Client: My target is the archaeal protein SAMN05216439_1321: MISDKSGQYLVKLAGNAIRQYLETGEKIKKSEDYPIELDEKLGVFVTLNKNSNLRGCIGYAEPIMSAIEATIDVAIAAAVNDPRFPQVSLDELETLDLEVTVLTKPELIPVAHYNQYFDEIEIGRDGLIIQKGYSRGLLLPQVATENRFSVEDFLEHTCMKAGISTDSWMDESCDVYKFQGQIFK

The starting binder is this nanobody: QVQLVETGGGLVQPGGSLRLSCTASGFTRVFYLTNWVRQAPGKGLEWLSSITQYTENKTYADSVKGRFTISRDNAKNTLYLQMNSLQPDDTAVYFCAREVFGYEGGYGTYWGQGTQVTVSS

Co-folded model of the target and the binder:
């Protein structure tokens, strides 16, 4: 979990990274003057909304780069490389609402029987990652609340995101991970 | 049709080098975190290296740091893994994987077919 000060820094950074890229075609350089906790390796998603509608949402869940570096990269991607939407123009950027979601490290949910997932997963708290062999999918916590999912719905839709059968989460060969997210606006 | 194809595997002696390539096709504005992963005989998947799209931040697993180098040629839509100082325990099938992000705060992964690397005398 990161501080509100750090979260607000990331929101500003996301906007500046997009603006710099749209103006110059070049990525913003990492500043040396930022909250030190943002050196921590964290998953980050950037969400762009226009008039309360999704305009772009790109992120990386795996904590293999610092929150700073992750935010710069996924912010640019959300603006210009989300295949669902046209590239954001510079004028359009000023009309968008930016959100940064910072993720905790994923934790394997240890179960003896798949019925135990209902005790381990909390809607509104947890995001899910499901992996079976090479297939992998993720859903953020807010996806479950915004779509009013039950725990079973959440598991099924995360399987769909991984491109596997909706009941795969019941298999012993399937690994289910949980994580949490903090949303900053 | 989205496709990832790995090439450059083969048999190499201990201490040798190989350069793996991963060429993507059917990706238009598709994206994102691009990875090398391997699977040794009888073992699980081991993540090796990643490169980000815009910051070009490169990360490595401790087992390969200093020996392996990830790089990318965007004009050719090709990812590379330069592997130096190879040892018998580097023997594995090597995959490239691209994580593609969608709306709803989720994503999925595209995998290549893999290329075999064998390190032995």
């Amino acid at each position: 979990m990161i501080s509100d000060k750090s979260g607000q820094y990331l929101v500003k950074l996301a906007g500046n990274a997009i603006r710099q890229y749209l103006e110059t075609g070049e990525k913003i350089k990492k500043s040396e003057d930022y909250p030190i906790e943002l050196d921590e390796k964290l998953g980050v998603f950037v969400t762009l909304n226009k008039n309360s509608n999704l305009r772009g949402c790109i992120g990386y869940a795996e904590p293999i780069m610092s929150a700073i570096e992750a935010t710069i990269d996924v912010a640019i991607a959300a603006a210009v490389n989300d295949p669902r939407f046209p590239q954001v123009s510079l004028d359009e950027l000023e009309t968008l609402d930016l959100e940064v979601t910072v993720l905790t490290k994923p934790e394997l949910i240890p179960v003896a029987h798949y019925n135990q997932y209902f005790d381990e997963i909390e809607i509104g708290r947890d995001g899910l990652i499901i992996q079976k062999g090479y297939s992998r999918g993720l859903l953020l916590p807010q996806v479950a609340t915004e779509n009013r999912f039950s725990v079973e719905d959440f598991l099924e839709h995360t399987c769909m995101k991984a491109g596997i059968s909706t009941d795969s989460w019941m298999d012993e060969s399937c690994d289910v991970y949980k994580f949490q997210g903090q949303i900053f606006k | 049709q989205v496709q990832l194809v790995e090439t450059g595997g083969g048999l190499v002696q201990p201490g040798g080098s190989l350069r793996l390539s991963c060429t993507a096709s059917g990706f238009t504005r598709v994206f994102y975190l691009t990875n090398w992963v391997r699977q040794a005989p009888g073992k699980g998947l081991e993540w090796l290296s990643s490169i980000t799209q815009y910051t070009e931040n490169k990360t490595y697993a401790d087992s390969v740091k200093g020996r392996f180098t990830i790089s990318r040629d965007n004009a050719k839509n090709t990812l590379y893994l330069q592997m130096n100082s190879l040892q018998p325990d580097d023997t594995a099938v090597y995959f490239c994987a691209r994580e593609v992000f969608g709306y709803e705060g989720g994503y999925g992964t595209y995998w290549g077919q893999g290329t075999q690397v064998t390190v032995s005398s």

Where does it sit?

Consultant: It covers the target helix carrying Asp73 and Ala77, nearby strand residues Ile58 and Tyr60, and the loop around Arg84. All three binder CDR loops take part. The structures and binding outcomes here are inferred by computation, and none is measured. Numbering is sequential along each chain and follows no antibody scheme.

Client: The first trial puts serine in place of Thr52 in CDR2 and aspartate in place of Glu104 in CDR3. What happens?

Consultant: Thr52 rests against target Met65, while Glu104 only grazes the target, including Lys161. The variant is a far better predicted binder and becomes the working design. Ser52 keeps the Met65 contact and adds a hydrogen bond to target Asp73, while Asp104 settles against Lys161. Smaller side chains may allow a closer fit, though neither mutation can be credited alone.

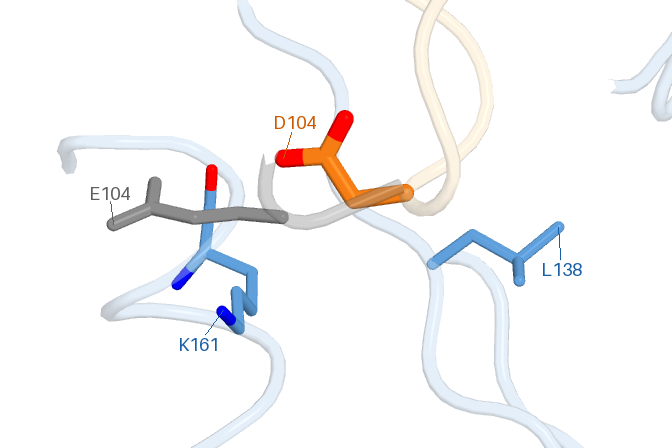
Aspartate in place of Glu104 near target Leu138 and Lys161, with the old side chain gray, the new one orange and target residues blue. Each close-up shows one of several predicted models, with close polar atoms joined by dashes; the discussion ignores those that don't recur across predictions.

Client: What about glycine in place of Arg29 in CDR1, with phenylalanine in place of Gly102 in CDR3?

Consultant: Arg29 hydrogen-bonds to the backbone of target Val80 and Phe85, and Gly102 skims target Ile58 and its neighbors. This is a far poorer predicted binder than the working design, with no reliable placement on the target. Arginine suits exposed backbone carbonyls, so losing it is a plausible cause, although the added ring could contribute.

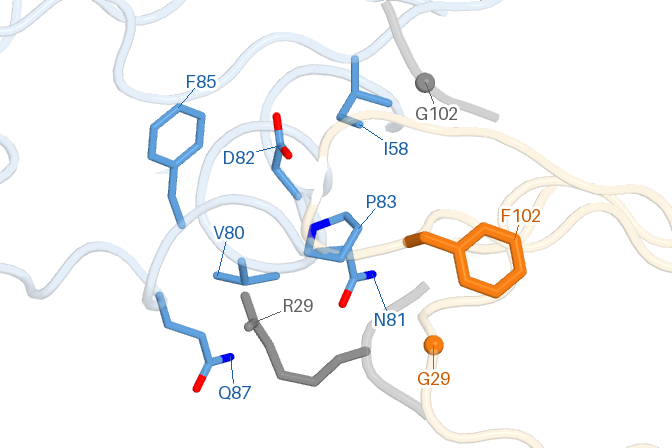
Glycine in place of Arg29 and phenylalanine in place of Gly102, overlaid on the earlier pose with target Ile58, Val80 and Phe85.

Client: And leucine in place of Arg29, with aspartate in place of Thr55 in CDR2?

Consultant: Arg29 holds the target backbone, while Thr55 touches target Glu69 and Ile72 and hydrogen-bonds to Asp73. The result is a much poorer predicted binder whose position is uncertain. Leucine's side chain cannot donate hydrogen bonds, and aspartate brings negative charge toward two acidic residues. Either could explain it.

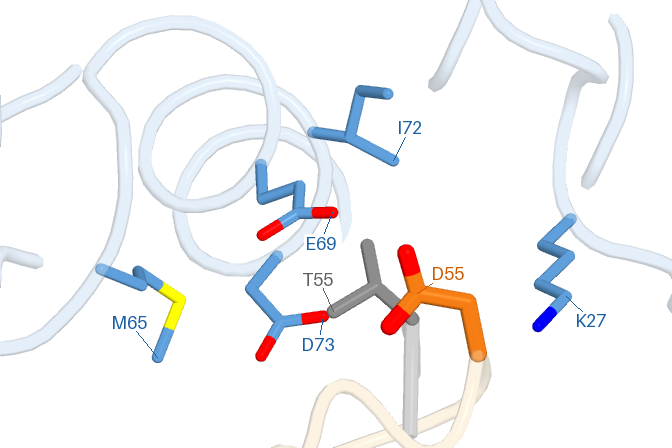
Aspartate in place of Thr55, overlaid on the earlier pose with target Glu69, Ile72 and Asp73.

Client: How does valine in place of Ser52 fare, with isoleucine in place of Gly105 in CDR3?

Consultant: Ser52 bonds to target Asp73, and Gly105 lightly brushes target Phe45, Ala61 and Leu138. Together the mutations give a far poorer predicted binder, and no convincing complex emerges. Valine lacks the hydroxyl for that bond, while isoleucine may crowd a spot where glycine fits.

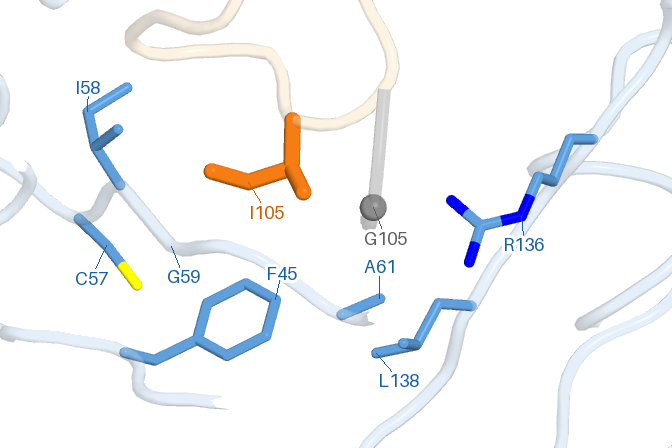
Isoleucine in place of Gly105, overlaid on the earlier pose with target Phe45, Ala61 and Leu138.

Client: What does methionine in place of Asn57 do?

Consultant: Asn57, in CDR2, lies against target Met65 and Glu69. This mutation alone makes a much poorer predicted binder, without a dependable pose. A short polar amide probably suits the space beside Glu69 better than a longer nonpolar chain.

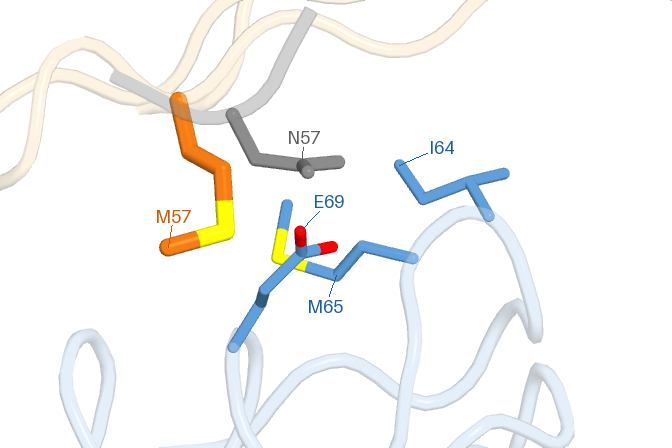
Methionine in place of Asn57, with target Ile64, Met65 and Glu69.

Client: Next is tyrosine in place of Asp104, with glutamate in place of Gly105.

Consultant: Asp104 meets target Lys161, and Gly105 sits at the margin near target Phe45. The variant is a far poorer predicted binder that cannot be placed with confidence. Added bulk at adjacent positions may distort CDR3, and tyrosine also removes a negative charge from beside the lysine.

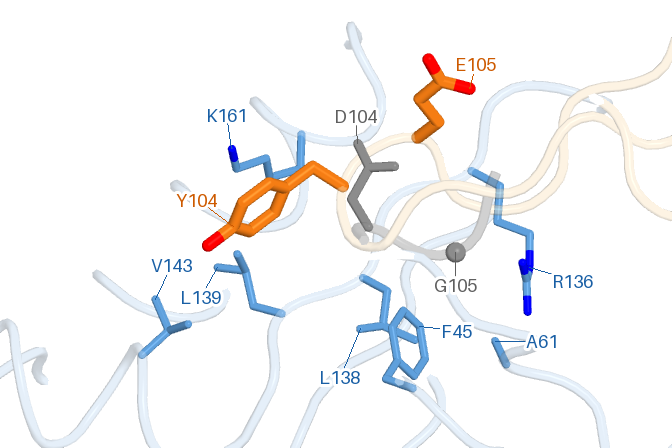
Tyrosine in place of Asp104 and glutamate in place of Gly105, overlaid on the earlier pose with target Phe45, Leu138 and Lys161.

Client: What about methionine in place of Phe31?

Consultant: This CDR1 ring nestles among target Ile58, Tyr60, Asp73, Val74 and Ala77. With methionine, the design is a much poorer predicted binder and has no well-defined pose. Hydrophobic character alone seems insufficient: the patch between strand and helix probably favors a flat, rigid ring.

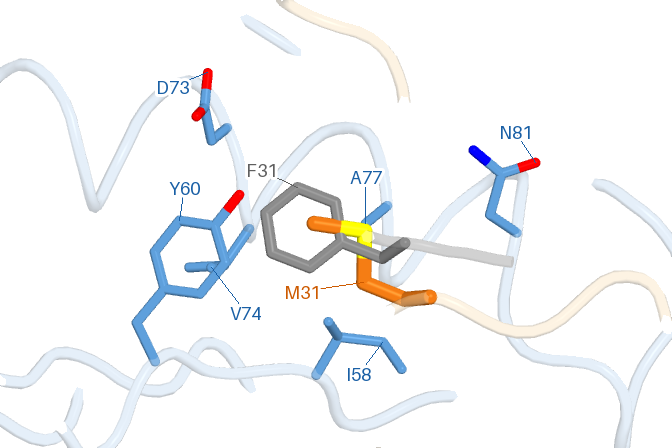
Methionine in place of Phe31, with target Ile58, Tyr60, Val74 and Ala77.

Client: And aspartate in place of Tyr103?

Consultant: Tyr103, in CDR3, leans on target Cys57 and Arg84. A far poorer predicted binder results, with its placement unresolved. An acid near arginine might look attractive, but the ring's broad packing surface appears to matter more than an opposite charge.

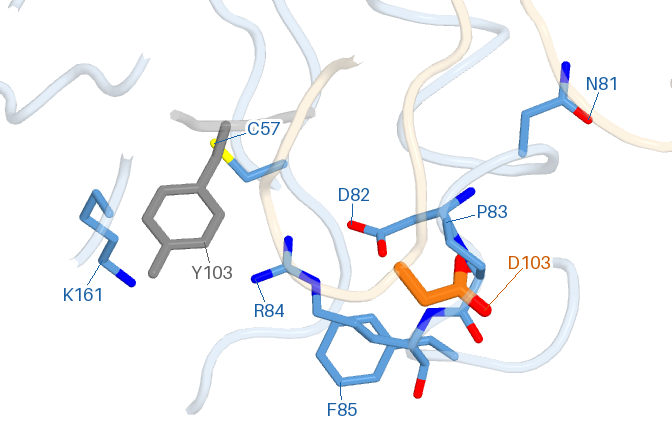
Aspartate in place of Tyr103, overlaid on the earlier pose with target Cys57 and Arg84.

Client: What comes of valine in place of Phe101, with tyrosine in place of Gly105?

Consultant: Phe101, also in CDR3, meets the ring of target Tyr60, whereas Gly105 makes only glancing contact. This is a much poorer predicted binder, with no trustworthy complex to inspect. The cause could be lost aromatic packing, a large side chain at 105, or both.

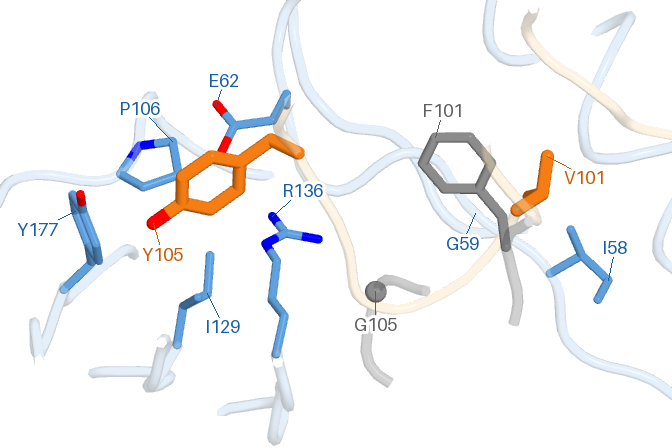
Tyrosine in place of Gly105 and valine in place of Phe101, overlaid on the earlier pose with target Ile58, Glu62 and Arg136.

Client: How about valine in place of Thr55, with asparagine in place of Asp104?

Consultant: Thr55 bonds to target Asp73 through both hydroxyl and backbone, and Asp104 touches target Lys161. The variant is probably a poorer predicted binder. Val55 preserves the packing and backbone bonds but lacks the hydroxyl bond, while Asn104 leaves Lys161 and merely grazes target Val143. Similar shapes seem to preserve the pose while giving up useful polar interactions.

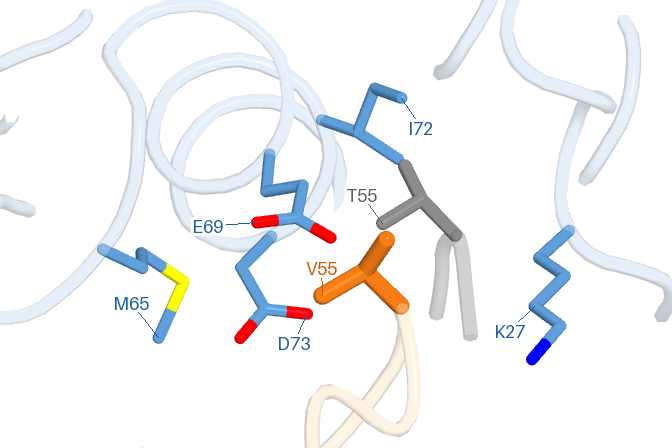
Valine in place of Thr55, with target Lys27, Glu69, Ile72 and Asp73.

Client: What about methionine in place of Arg29, with tryptophan in place of Asn57?

Consultant: Arg29 bonds to the backbone of target Val80 and Phe85, and Asn57 adjoins target Met65 and Glu69. The pair yields a far poorer predicted binder of uncertain orientation. Methionine offers length without arginine's hydrogen-bond donors, and tryptophan may be too large for its position.

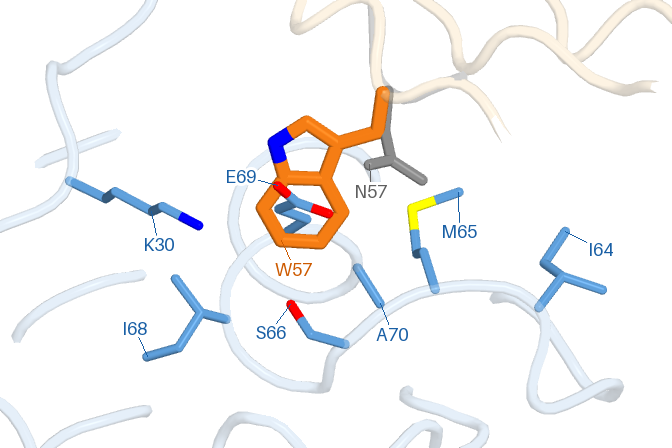
Tryptophan in place of Asn57, overlaid on the earlier pose with target Ile64, Met65 and Glu69.

Client: And phenylalanine in place of Tyr54?

Consultant: Tyr54, in CDR2, lies against target Tyr21, Ile76 and Ala77, bonding to Asn81 through its hydroxyl and Asp73 through its backbone. The variant is a much poorer predicted binder. The ring still packs in much the same place, but both bonds disappear, as does binder Asp104's contact with target Lys161. The hydroxyl probably helps fix the loop's position along the helix.

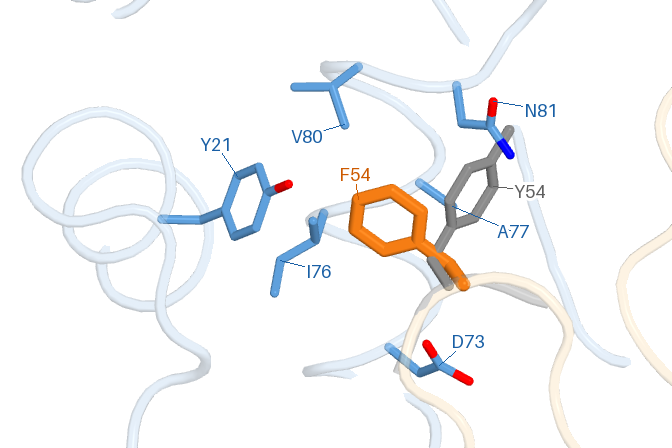
Phenylalanine in place of Tyr54, with target Tyr21, Asp73, Ile76 and Asn81.

Client: What happens with aspartate in place of Thr34?

Consultant: Thr34, in CDR1, has no consistent contact with the target. The variant is a better predicted binder, so Asp34 joins the working design. It makes no steady contact either, and two contacts lapse: binder Tyr103 with target Cys57, and binder Asp104 with target Lys161. The contacts do not explain this gain.

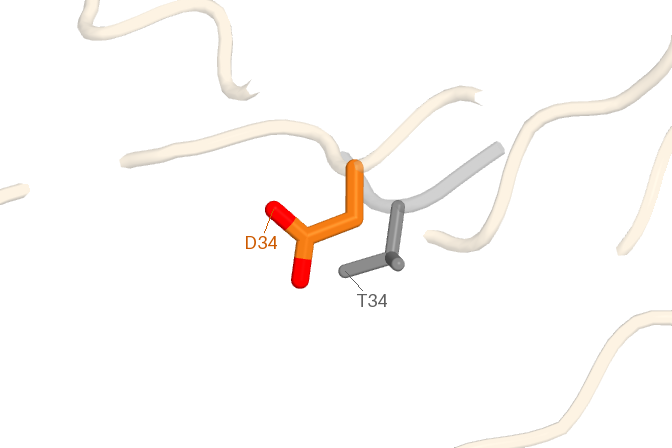
Aspartate in place of Thr34, with no target residue close enough to draw.

Client: Next comes methionine in place of Leu33 in CDR1, with tyrosine in place of Gly102.

Consultant: Leu33 touches target Ile64, and Gly102 now has no regular target partner. This is a better predicted binder, and both mutations carry forward. Met33 reaches target Tyr60 as well as Ile64, Tyr102 makes no lasting contact, and binder Glu56 gains a salt bridge with target Lys27. Methionine's flexible reach may help, but its share is not isolated. Tolerance of a ring at 102 also suggests that losing Arg29 is the larger problem in the second trial.

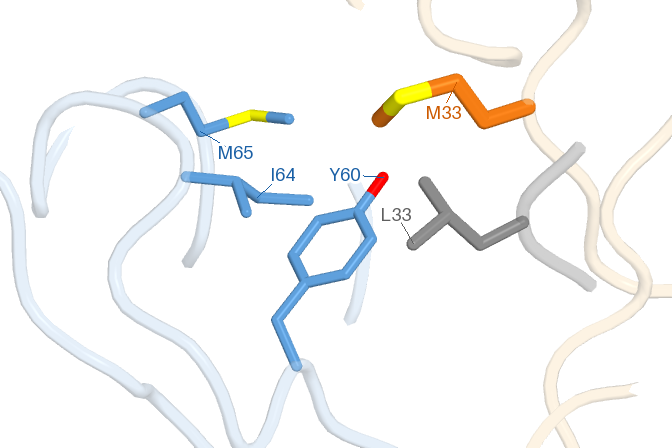
Methionine in place of Leu33, with target Tyr60, Ile64 and Met65.

Client: What about glycine in place of Val30 in CDR1, with glutamate in place of Tyr107 in CDR3?

Consultant: Val30's backbone bonds to target Asn81, while Tyr107 has no persistent target contact. Against the updated working design, this is a far poorer predicted binder. Gly30 keeps the bond and Glu107 finds no partner, but binder Phe31 loses touch with Asn81. That small change hardly explains the drop, so the old side chains may support the loops' shapes.

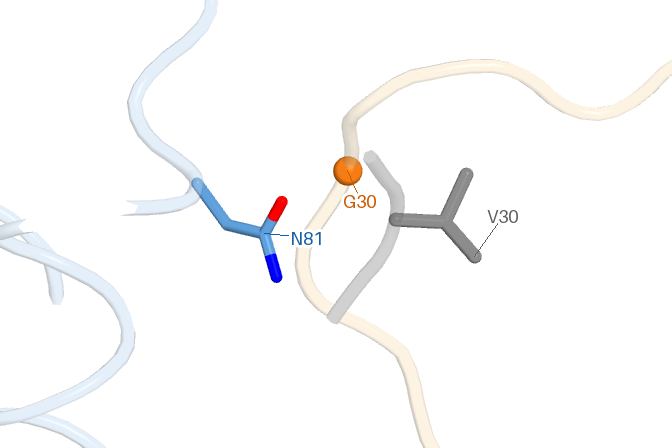
Glycine in place of Val30, with target Asn81.

Client: And serine in place of Gln53?

Consultant: Gln53, in CDR2, only brushes target Asp73 and Asn81. Serine makes a much poorer predicted binder, with no reliable pose. Such light contacts do not account for that, though glutamine may brace the loop between binder Ser52 and Tyr54.

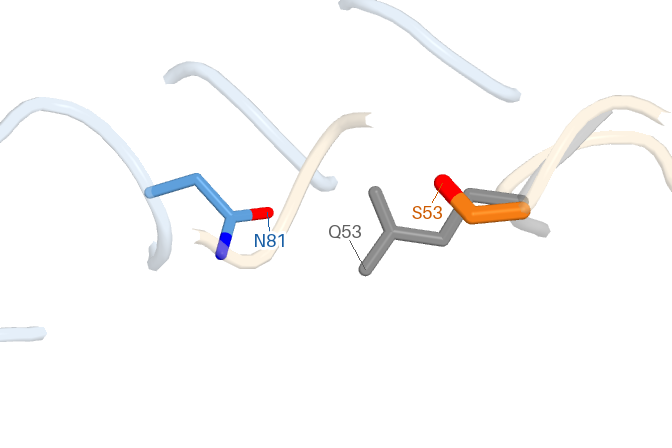
Serine in place of Gln53, overlaid on the earlier pose with target Asn81.

Client: How does tyrosine in place of Phe31 fare, with asparagine in place of Phe101?

Consultant: Phe31 fills the patch between target strand and helix, and both rings touch target Tyr60. The variant is a far poorer predicted binder and adopts a different pose. Tyr31 retains only target Ile58, while Asn101 scarcely reaches target Cys57 and Ile58. A hydroxyl may fit badly in that largely nonpolar patch, but losing the ring at 101 could matter as much.

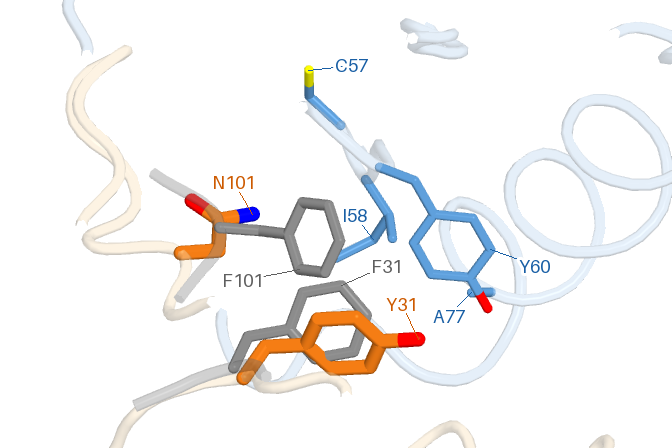
Tyrosine in place of Phe31 and asparagine in place of Phe101, with the old binder overlaid on the new pose beside target Cys57, Ile58 and Tyr60.

Client: What about arginine in place of Ser52, with valine in place of Asp104?

Consultant: Ser52 bonds to target Asp73, and in the current working design Asp104 again touches target Lys161. This is a much poorer predicted binder, lacking a credible pose. Arginine may be too long for the space despite its complementary charge, and valine offers the lysine no attraction.

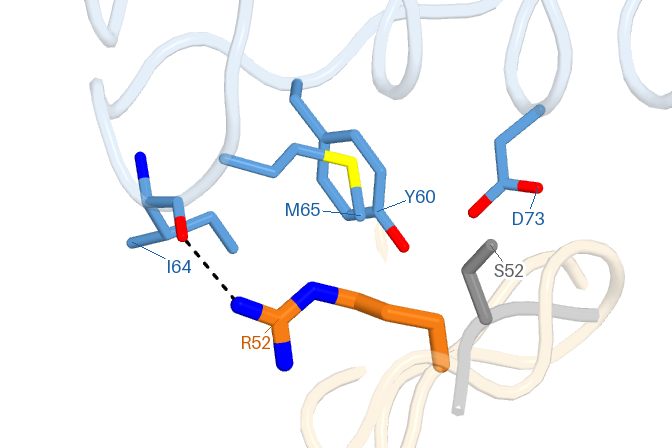
Arginine in place of Ser52, with target Tyr60, Met65 and Asp73.

Client: Which design ranks highest overall?

Consultant: The working design with Met33, Asp34, Ser52, Tyr102 and Asp104. It is a far better predicted binder than the start, and its modelled interface is moderately confident. Its sequence is: QVQLVETGGGLVQPGGSLRLSCTASGFTRVFYMDNWVRQAPGKGLEWLSSISQYTENKTYADSVKGRFTISRDNAKNTLYLQMNSLQPDDTAVYFCAREVFYYDGGYGTYWGQGTQVTVSS

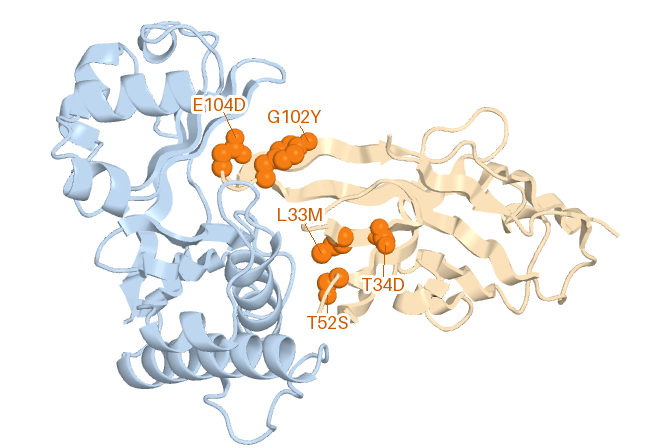
The whole final complex, with the target pale blue, the binder pale orange and side chains that differ from the start as orange spheres.

Client: So what does this target want from a binder?

Consultant: The predictions favor hydrogen-bond donors around an aromatic core. In CDR2, that means small hydroxyl side chains at 52 and 55 for target Asp73, tyrosine at 54 to reach target Asn81, and a compact polar residue at 57. In CDR1, they favor phenylalanine at 31 between strand and helix, arginine at 29 for the target backbone, and possibly methionine at 33 over target Tyr60 and Ile64. In CDR3, they favor rings at 101 and 103 against target Tyr60 and Arg84, with a short acid at 104 near target Lys161. Among these, the evidence is cleanest at 31, 54, 57 and 103, where single mutations isolate the effect.

The predictions argue against bulk at binder positions 52 and 105 and negative charge at 55, though those lessons come from paired mutations. They also favor keeping Gln53 and Asp34, so a residue with little target contact should not be assumed free to change.